The target is the copper chaperone CopZ from Maribacter, or possibly one domain of it.

Target sequence: MKIKALTLLLFIAFISCNSSKKSISSSDKTIVATTNNTAIILIEGMACQEGCANKIQTNLLQIDGIEEATISYEKAKGEVVFNPNKVSSETILKTITNTKVKDYVYTIKNVEIKK

Starting nanobody (VHH), numbered sequentially along the chain: EVQLLESGGGLVQAGDSLRLSCAASGRTGDLVAMGWFRQAPGKEREFVAAIIWYNDSTYYADSVKGRFTISRDNAKNTVYLQMNSLKPEDTAIYYCAANRALVIDLIRSPELYNYWGQGTQVTVSS

Modelled complex:
Amino acid sequence: MKIKALTLLLFIAFISCNSSKKSISSSDKTIVATTNNTAIILIEGMACQEGCANKIQTNLLQIDGIEEATISYEKAKGEVVFNPNKVSSETILKTITNTKVKDYVYTIKNVEIKK
Amino acid sequence: EVQLLESGGGLVQAGDSLRLSCAASGRTGDLVAMGWFRQAPGKEREFVAAIIWYNDSTYYADSVKGRFTISRDNAKNTVYLQMNSLKPEDTAIYYCAANRALVIDLIRSPELYNYWGQGTQVTVSS
């Protein structure tokens, strides 16, 4: 029910997500690190893939120590592969909640850190 | 992996204050919550307070609200429990706890926490 209301915002956010095919060079950040951890994160408050989720993903991928970041609006979920010697889960979660897209508020509902 | 070391316990009079510290060491970068539990003689371990690492949200048992404050320092590897207006009913072994998972609805459950300190005794005489 609440997701359906956000779907209505998705129609409006089509412009505010402003996501044209800006060629995000989806990262070639293929540094092989055998000691990486994976954070599985449930995120509420995203209004669309191209504006909200992709902005969060871009912000995460700028952080040294993040190997991969996949943020899905449809699944309300982020999967972040990171080197725990370079970046903390705190930094990852703060980056998600501090991402600025209009007046949206992103909330972490669950997180699990796997090795 | 992660070791938790409590300090600051002791014997005090009713009405006094006491500050507990819990230092986390080891691989702490994956911790997402820390908290305090206590166990009085003959009772089950009960939740006291918790803090969520990334946003500093705090949670308290009803019995300590307004008297106890959980906080952390800028290093973010140490958590404190400021205990004011202590009562004899606060007498217990206080345990620091931490985990790598966050499920908001279970923040008060001891089963959420994977790492535990050895405990520090707090005794409040009347």

All structures and binding outcomes below are computational predictions, and none has been measured.

## Step 1: D30->T

D30->T in the binder's CDR1: predicted binding sharply up versus the starting design. D30 hydrogen bonds to target N37 and rests against I113. Threonine gives up that bond, keeps I113 and adds target P84. Nearby, binder R27 gains hydrogen bonds to target N37 and the T35 backbone, binder V32 reaches I113, and binder R100 no longer sits near the like charge of target K115.

A compact, uncharged residue probably suits this largely nonpolar spot better than a carboxylate, though the neighboring changes may contribute. This variant becomes the current lead.

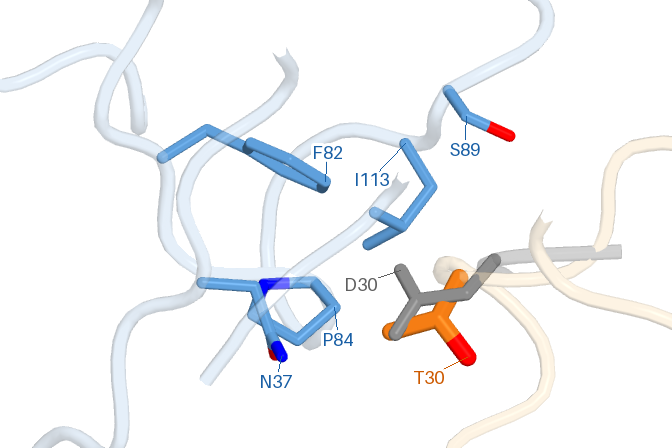
D30->T near target N37, P84 and I113, with the old side chain in gray, the new one in orange and target residues in blue. These views use one predicted model apiece and draw its polar contacts as dashes; only those that persist from model to model count as bonds in the text.

## Step 2: Y54->R

The Y54->R variant is predicted to bind the target far worse than the current lead. In CDR2, Y54 lies across target helix residues E90 and L93 and strand residue I108. With arginine, the complex cannot be placed reliably, so there are no new contacts to interpret. Presumably a flexible, charged chain is a poor substitute for a ring against leucine and isoleucine, even with E90 nearby. Y54 stays.

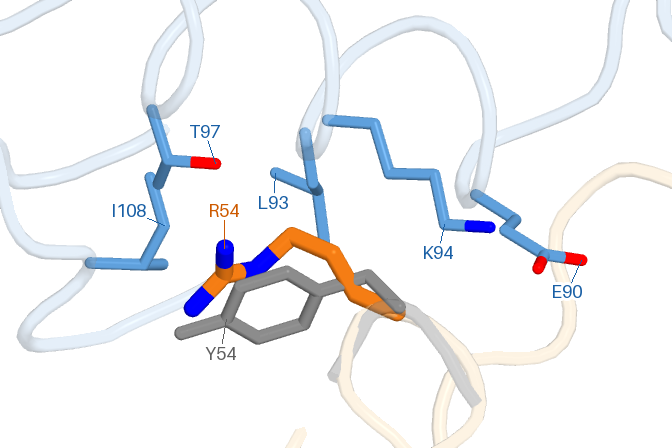
Y54->R laid onto the earlier design's pose, beside target E90, L93 and I108.

## Step 3: Y54->V

Between the current lead and the Y54->V variant, the better predicted binder is the lead, by a wide margin. Valine still touches target L93 but loses E90 and I108, and a contact gained between binder V32 and target V111 does not compensate. Being hydrophobic seems insufficient here: the side chain apparently has to span from the target's helix to its strand. The mutation is dropped.

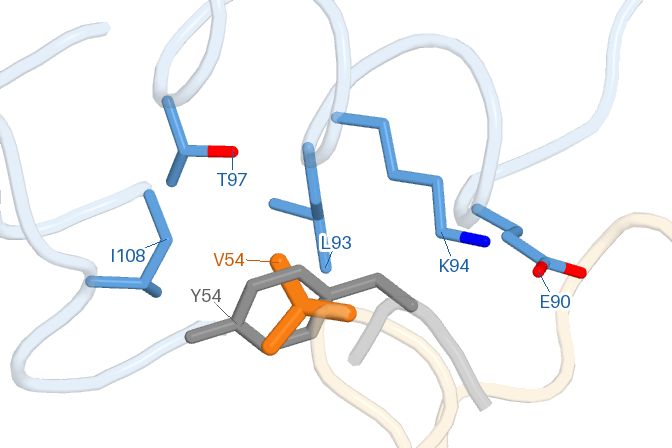
Y54->V with target E90, L93, T97 and I108.

## Step 4: R27->Y

The predicted affinity with R27->Y trails that of the current lead. In CDR1, R27 hydrogen bonds to target N37 and the T35 backbone while leaning on P84. Tyrosine keeps P84 and adds target K115, but makes none of those bonds.

Among other shifts, binder T30 trades target P84 for F82, binder V32 loses I113, and binder R100 again approaches the positive K115. The lost hydrogen bonds and renewed repulsion are plausible costs, and R27 is retained.

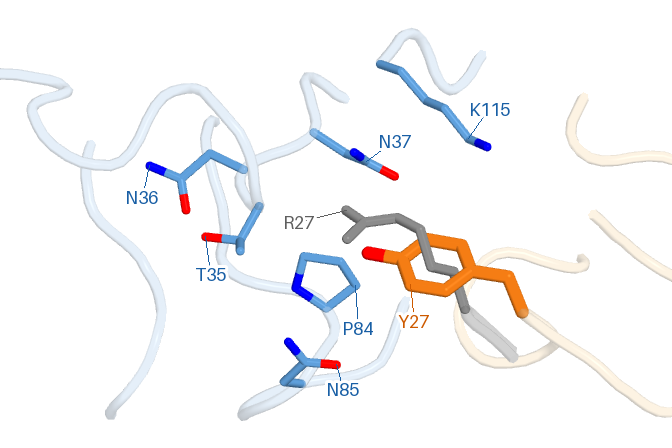
R27->Y among target T35, N37, P84 and K115.

## Step 5: A101->L

A101->L in the binder's CDR3: predicted binding roughly flat versus the current lead. Alanine only grazes target V111 and E112, whereas leucine makes fuller contact with E112. Laying more hydrocarbon against a charged glutamate probably earns little, so an added contact need not be an improvement. The lead keeps A101.

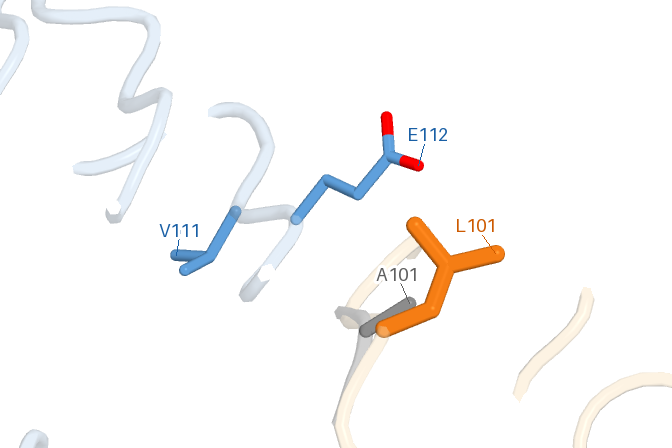
A101->L next to target V111 and E112.

## Step 6: T30->Q

The T30->Q variant is expected to bind the target much worse than the current lead. Glutamine holds on to target I113 but loses P84. Binder R27 also loses its hydrogen bonds to target T35 and N37, although binder V32 picks up V111. Much of what arrived in step 1 is undone, suggesting that a long polar side chain fits poorly here and disturbs the surrounding loop. T30 stays.

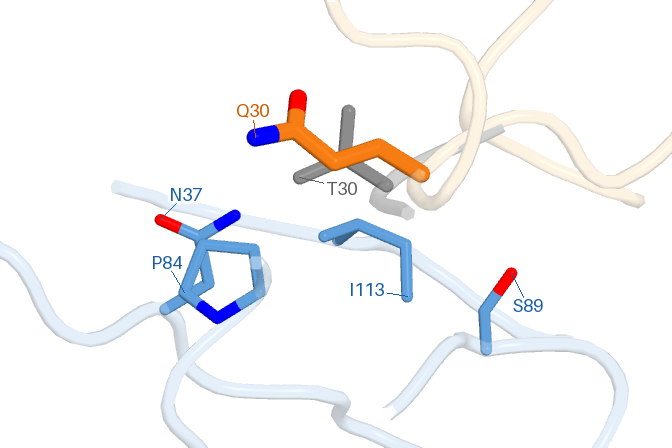
T30->Q with target N37, P84, S89 and I113.

## Step 7: G29->D

Of the current lead and the G29->D variant, the predictions strongly favor the lead. In CDR1, G29 uses its backbone to hydrogen bond with target S89, including the S89 main chain. The aspartate variant yields no trustworthy bound arrangement. Its bulk or charge may be hard to accommodate where the backbones come so close, but that is an inference from the lead's structure. The mutation is discarded.

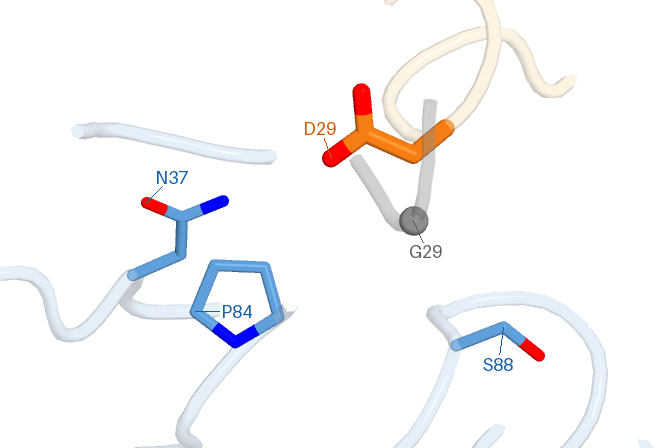
G29->D near target N37, P84 and S88.

## Step 8: L102->R

The computed affinity with L102->R falls far short of the current lead's. In CDR3, L102 pairs backbone to backbone with target strand residue V111 and also packs against it. No dependable pose emerges with arginine. It could in principle make the same backbone bond, so the likelier problem is a long, charged side chain on a nonpolar surface. L102 is kept.

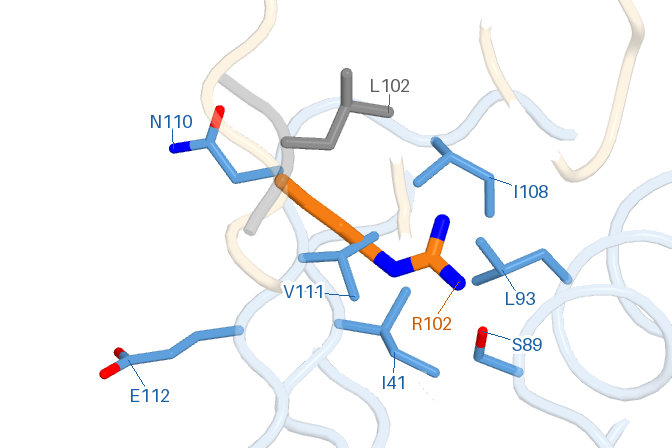
L102->R laid onto the earlier design's pose, among target L93, I108, N110 and V111.

## Step 9: Y54->F

Y54->F on the binder: predicted binding down versus the current lead. Phenylalanine touches target E90, L93 and I108 just as tyrosine does, and the only contact lost is between binder V32 and target I113. The ring appears to do much of the work, with the hydroxyl adding something these contacts do not explain. The lead is unchanged.

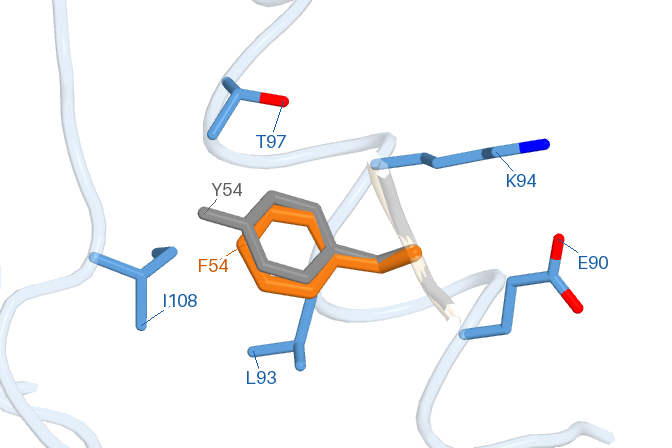
Y54->F against target E90, L93 and I108.

## Step 10: T30->N, V32->I, A33->S and S109->R

The variant combining T30->N, V32->I, A33->S and S109->R is predicted to bind worse than the current lead. In CDR1, N30 keeps target I113 but loses P84, and I32 touches target V111 in place of I113. Binder positions 33 (CDR1) and 109 (CDR3) have no stable target contact before or after.

Binder R27 loses its hydrogen bonds to target T35 and N37, while binder Y54, V103 and I104 gain packing against target T97, N110 and K109, respectively. The losses resemble those with T30->Q, which casts suspicion on N30, but no mutation is isolated. The set is not carried forward.

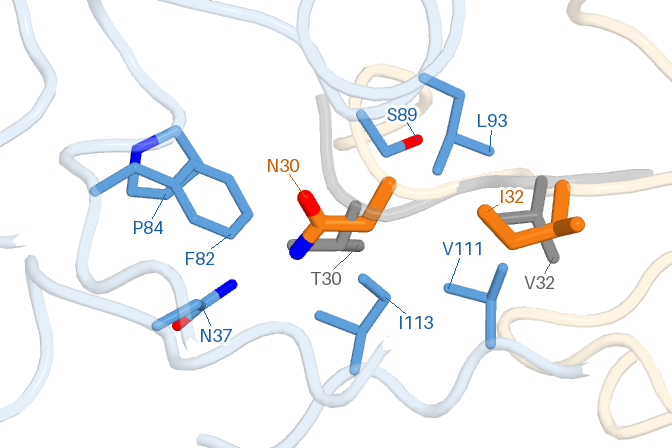
T30->N and V32->I with target N37, P84, V111 and I113.

## Step 11: Y54->W

Between the current lead and the Y54->W variant, the better modelled binder is the lead. Tryptophan keeps target E90, L93 and I108 and extends to V111. Binder V32, A101 and V103 also gain contacts, but binder L102 stops packing against V111. The larger ring may compete with L102 for that surface, a trade the extra contacts apparently fail to repay. Y54 remains.

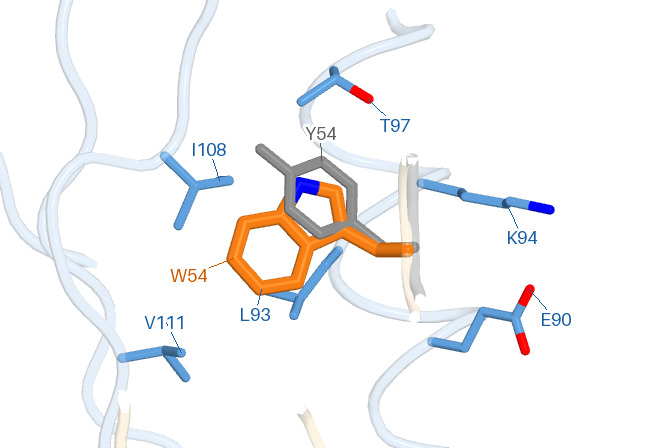
Y54->W beside target E90, L93, I108 and V111.

## Step 12: W53->L

The predicted affinity conferred by W53->L exceeds that of the current lead. Both the old and new residues at this CDR2 position only brush target E90, so the contacts do not explain the gain. A smaller side chain might let the loop settle more comfortably, though that is speculation. The L53 variant becomes the current lead.

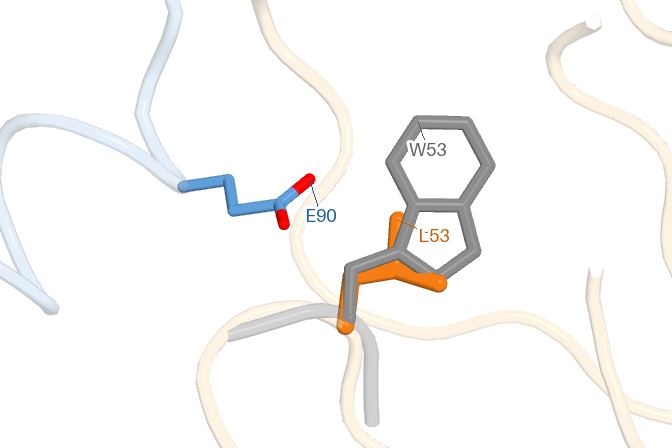
W53->L next to target E90.

## Step 13: G29->S, V32->I, S109->R and L112->E

G29->S, V32->I, S109->R and L112->E together on the binder: predicted binding up versus the current lead. S29 preserves the backbone hydrogen bonds to target S89, adds a bond to the P84 backbone and rests against S88. I32 covers target V111 as well as I113. Binder positions 109 and 112 in CDR3 make no lasting target contact in either form.

Elsewhere, binder T30, Y54 and A101 gain target F82, T97 and E112, respectively, while binder R27 lets go of T35, N37 and P84. S29 offers an appealing explanation, but the credit cannot be assigned, and V32->I and S109->R also appeared in the unfavorable set of step 10. All four mutations enter the current lead.

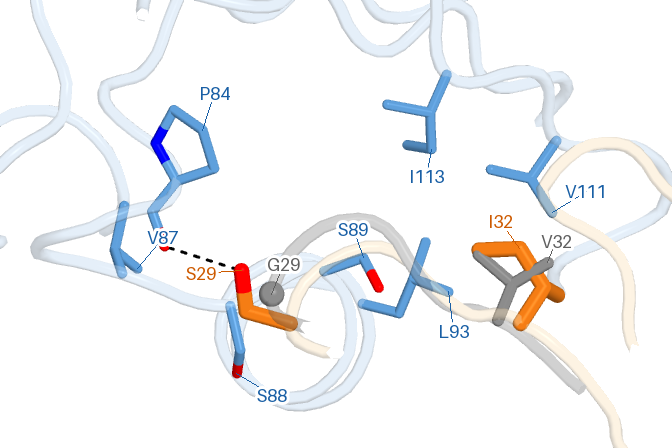
G29->S and V32->I with target P84, S88, S89, V111 and I113.

## Step 14: T30->S

The T30->S variant is predicted to bind the target less well than the current lead. T30 now sits against target F82 and I113. Serine keeps I113 and gains a hydrogen bond to target N37, but loses F82. Since serine is threonine without the methyl group, nonpolar packing seems worth more here than that bond, in line with step 1. T30 is retained.

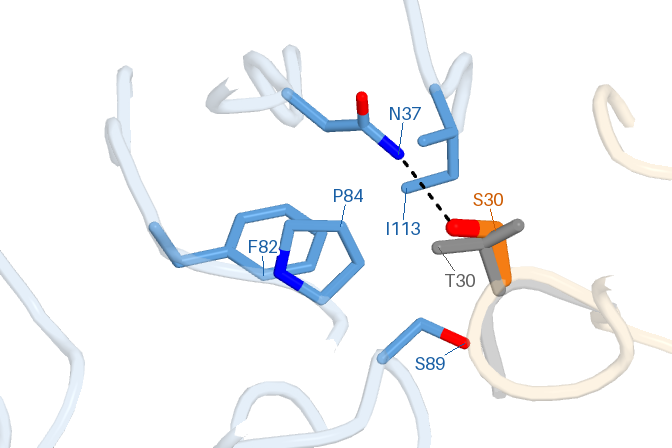
T30->S near target N37, F82 and I113.

## Step 15: R100->K

Of the current lead and the R100->K variant, neither is clearly the better predicted binder. Either residue at this CDR3 position makes a main-chain hydrogen bond with the backbone of target I113. The swap preserves that bond and the positive charge, which probably explains the tie. The lead keeps R100.

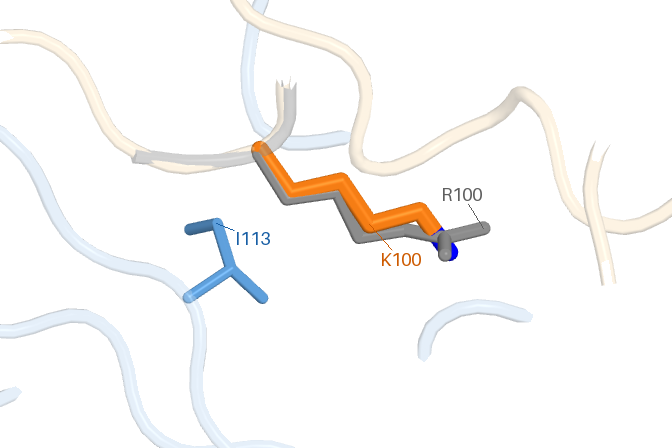
R100->K beside target I113.

## Step 16: R27->F

The expected affinity with R27->F about equals that of the current lead. By now R27 has no persistent target contact, and phenylalanine adds packing against target P84 without evident benefit. In step 4, an aromatic residue here displaced hydrogen bonds. Those are already gone, so the cost of replacing R27 plausibly depends on the rest of the loop. The mutation is not adopted.

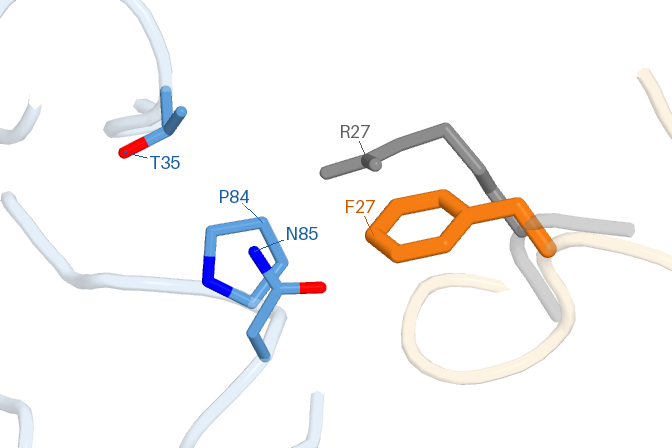
R27->F with target T35, P84 and N85.

## The final design and what the target wants

The best design overall is the lead from step 13, predicted to bind far better than the start, with a confidently modelled interface. It carries G29->S, D30->T, V32->I, W53->L, S109->R and L112->E.

Final sequence: EVQLLESGGGLVQAGDSLRLSCAASGRTSTLIAMGWFRQAPGKEREFVAAIILYNDSTYYADSVKGRFTISRDNAKNTVYLQMNSLKPEDTAIYYCAANRALVIDLIRRPEEYNYWGQGTQVTVSS

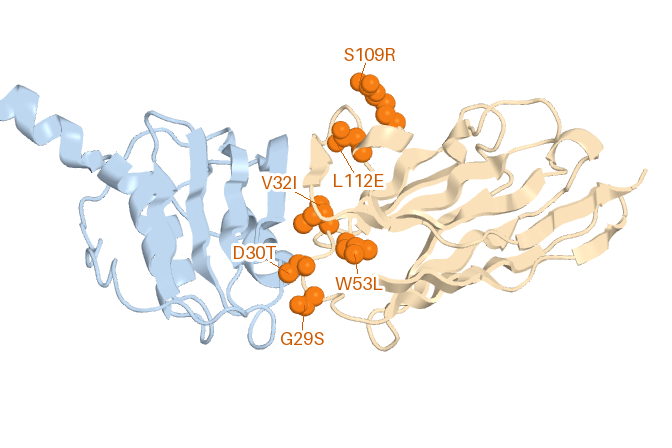
The whole final complex, with the target in pale blue, the binder in pale orange and side chains that differ from the start as orange spheres.

In CDR1, the predictions favor compact side chains. Binder positions 29 and 31 hold target S89 through their backbones, and position 29 accepts glycine or serine. Position 30 does best with threonine against target F82 and I113. Isoleucine at 32 covers target V111 and I113, although it and S29 were only tested alongside other mutations.

In CDR2, they favor tyrosine at 54, spanning target E90, L93, T97 and I108, and leucine over tryptophan at 53. The binder's framework R72 forms a salt bridge with target E90 but was never varied.

In CDR3, binder R100, L102 and I104 pair with the backbone of target I113, V111 and K109. Lysine serves about as well at binder position 100, and extra bulk at 101 adds little, while 102 probably needs to stay nonpolar.

The costliest choices in the predictions are aspartate at binder position 29, aspartate or glutamine at 30, arginine or valine at 54, and arginine at 102. Even close substitutes, such as serine at 30 or another aromatic at 54, lose ground. Overall, the predictions favor intact backbone pairing, supported by closely fitting, uncharged side chains over the target's nonpolar surface.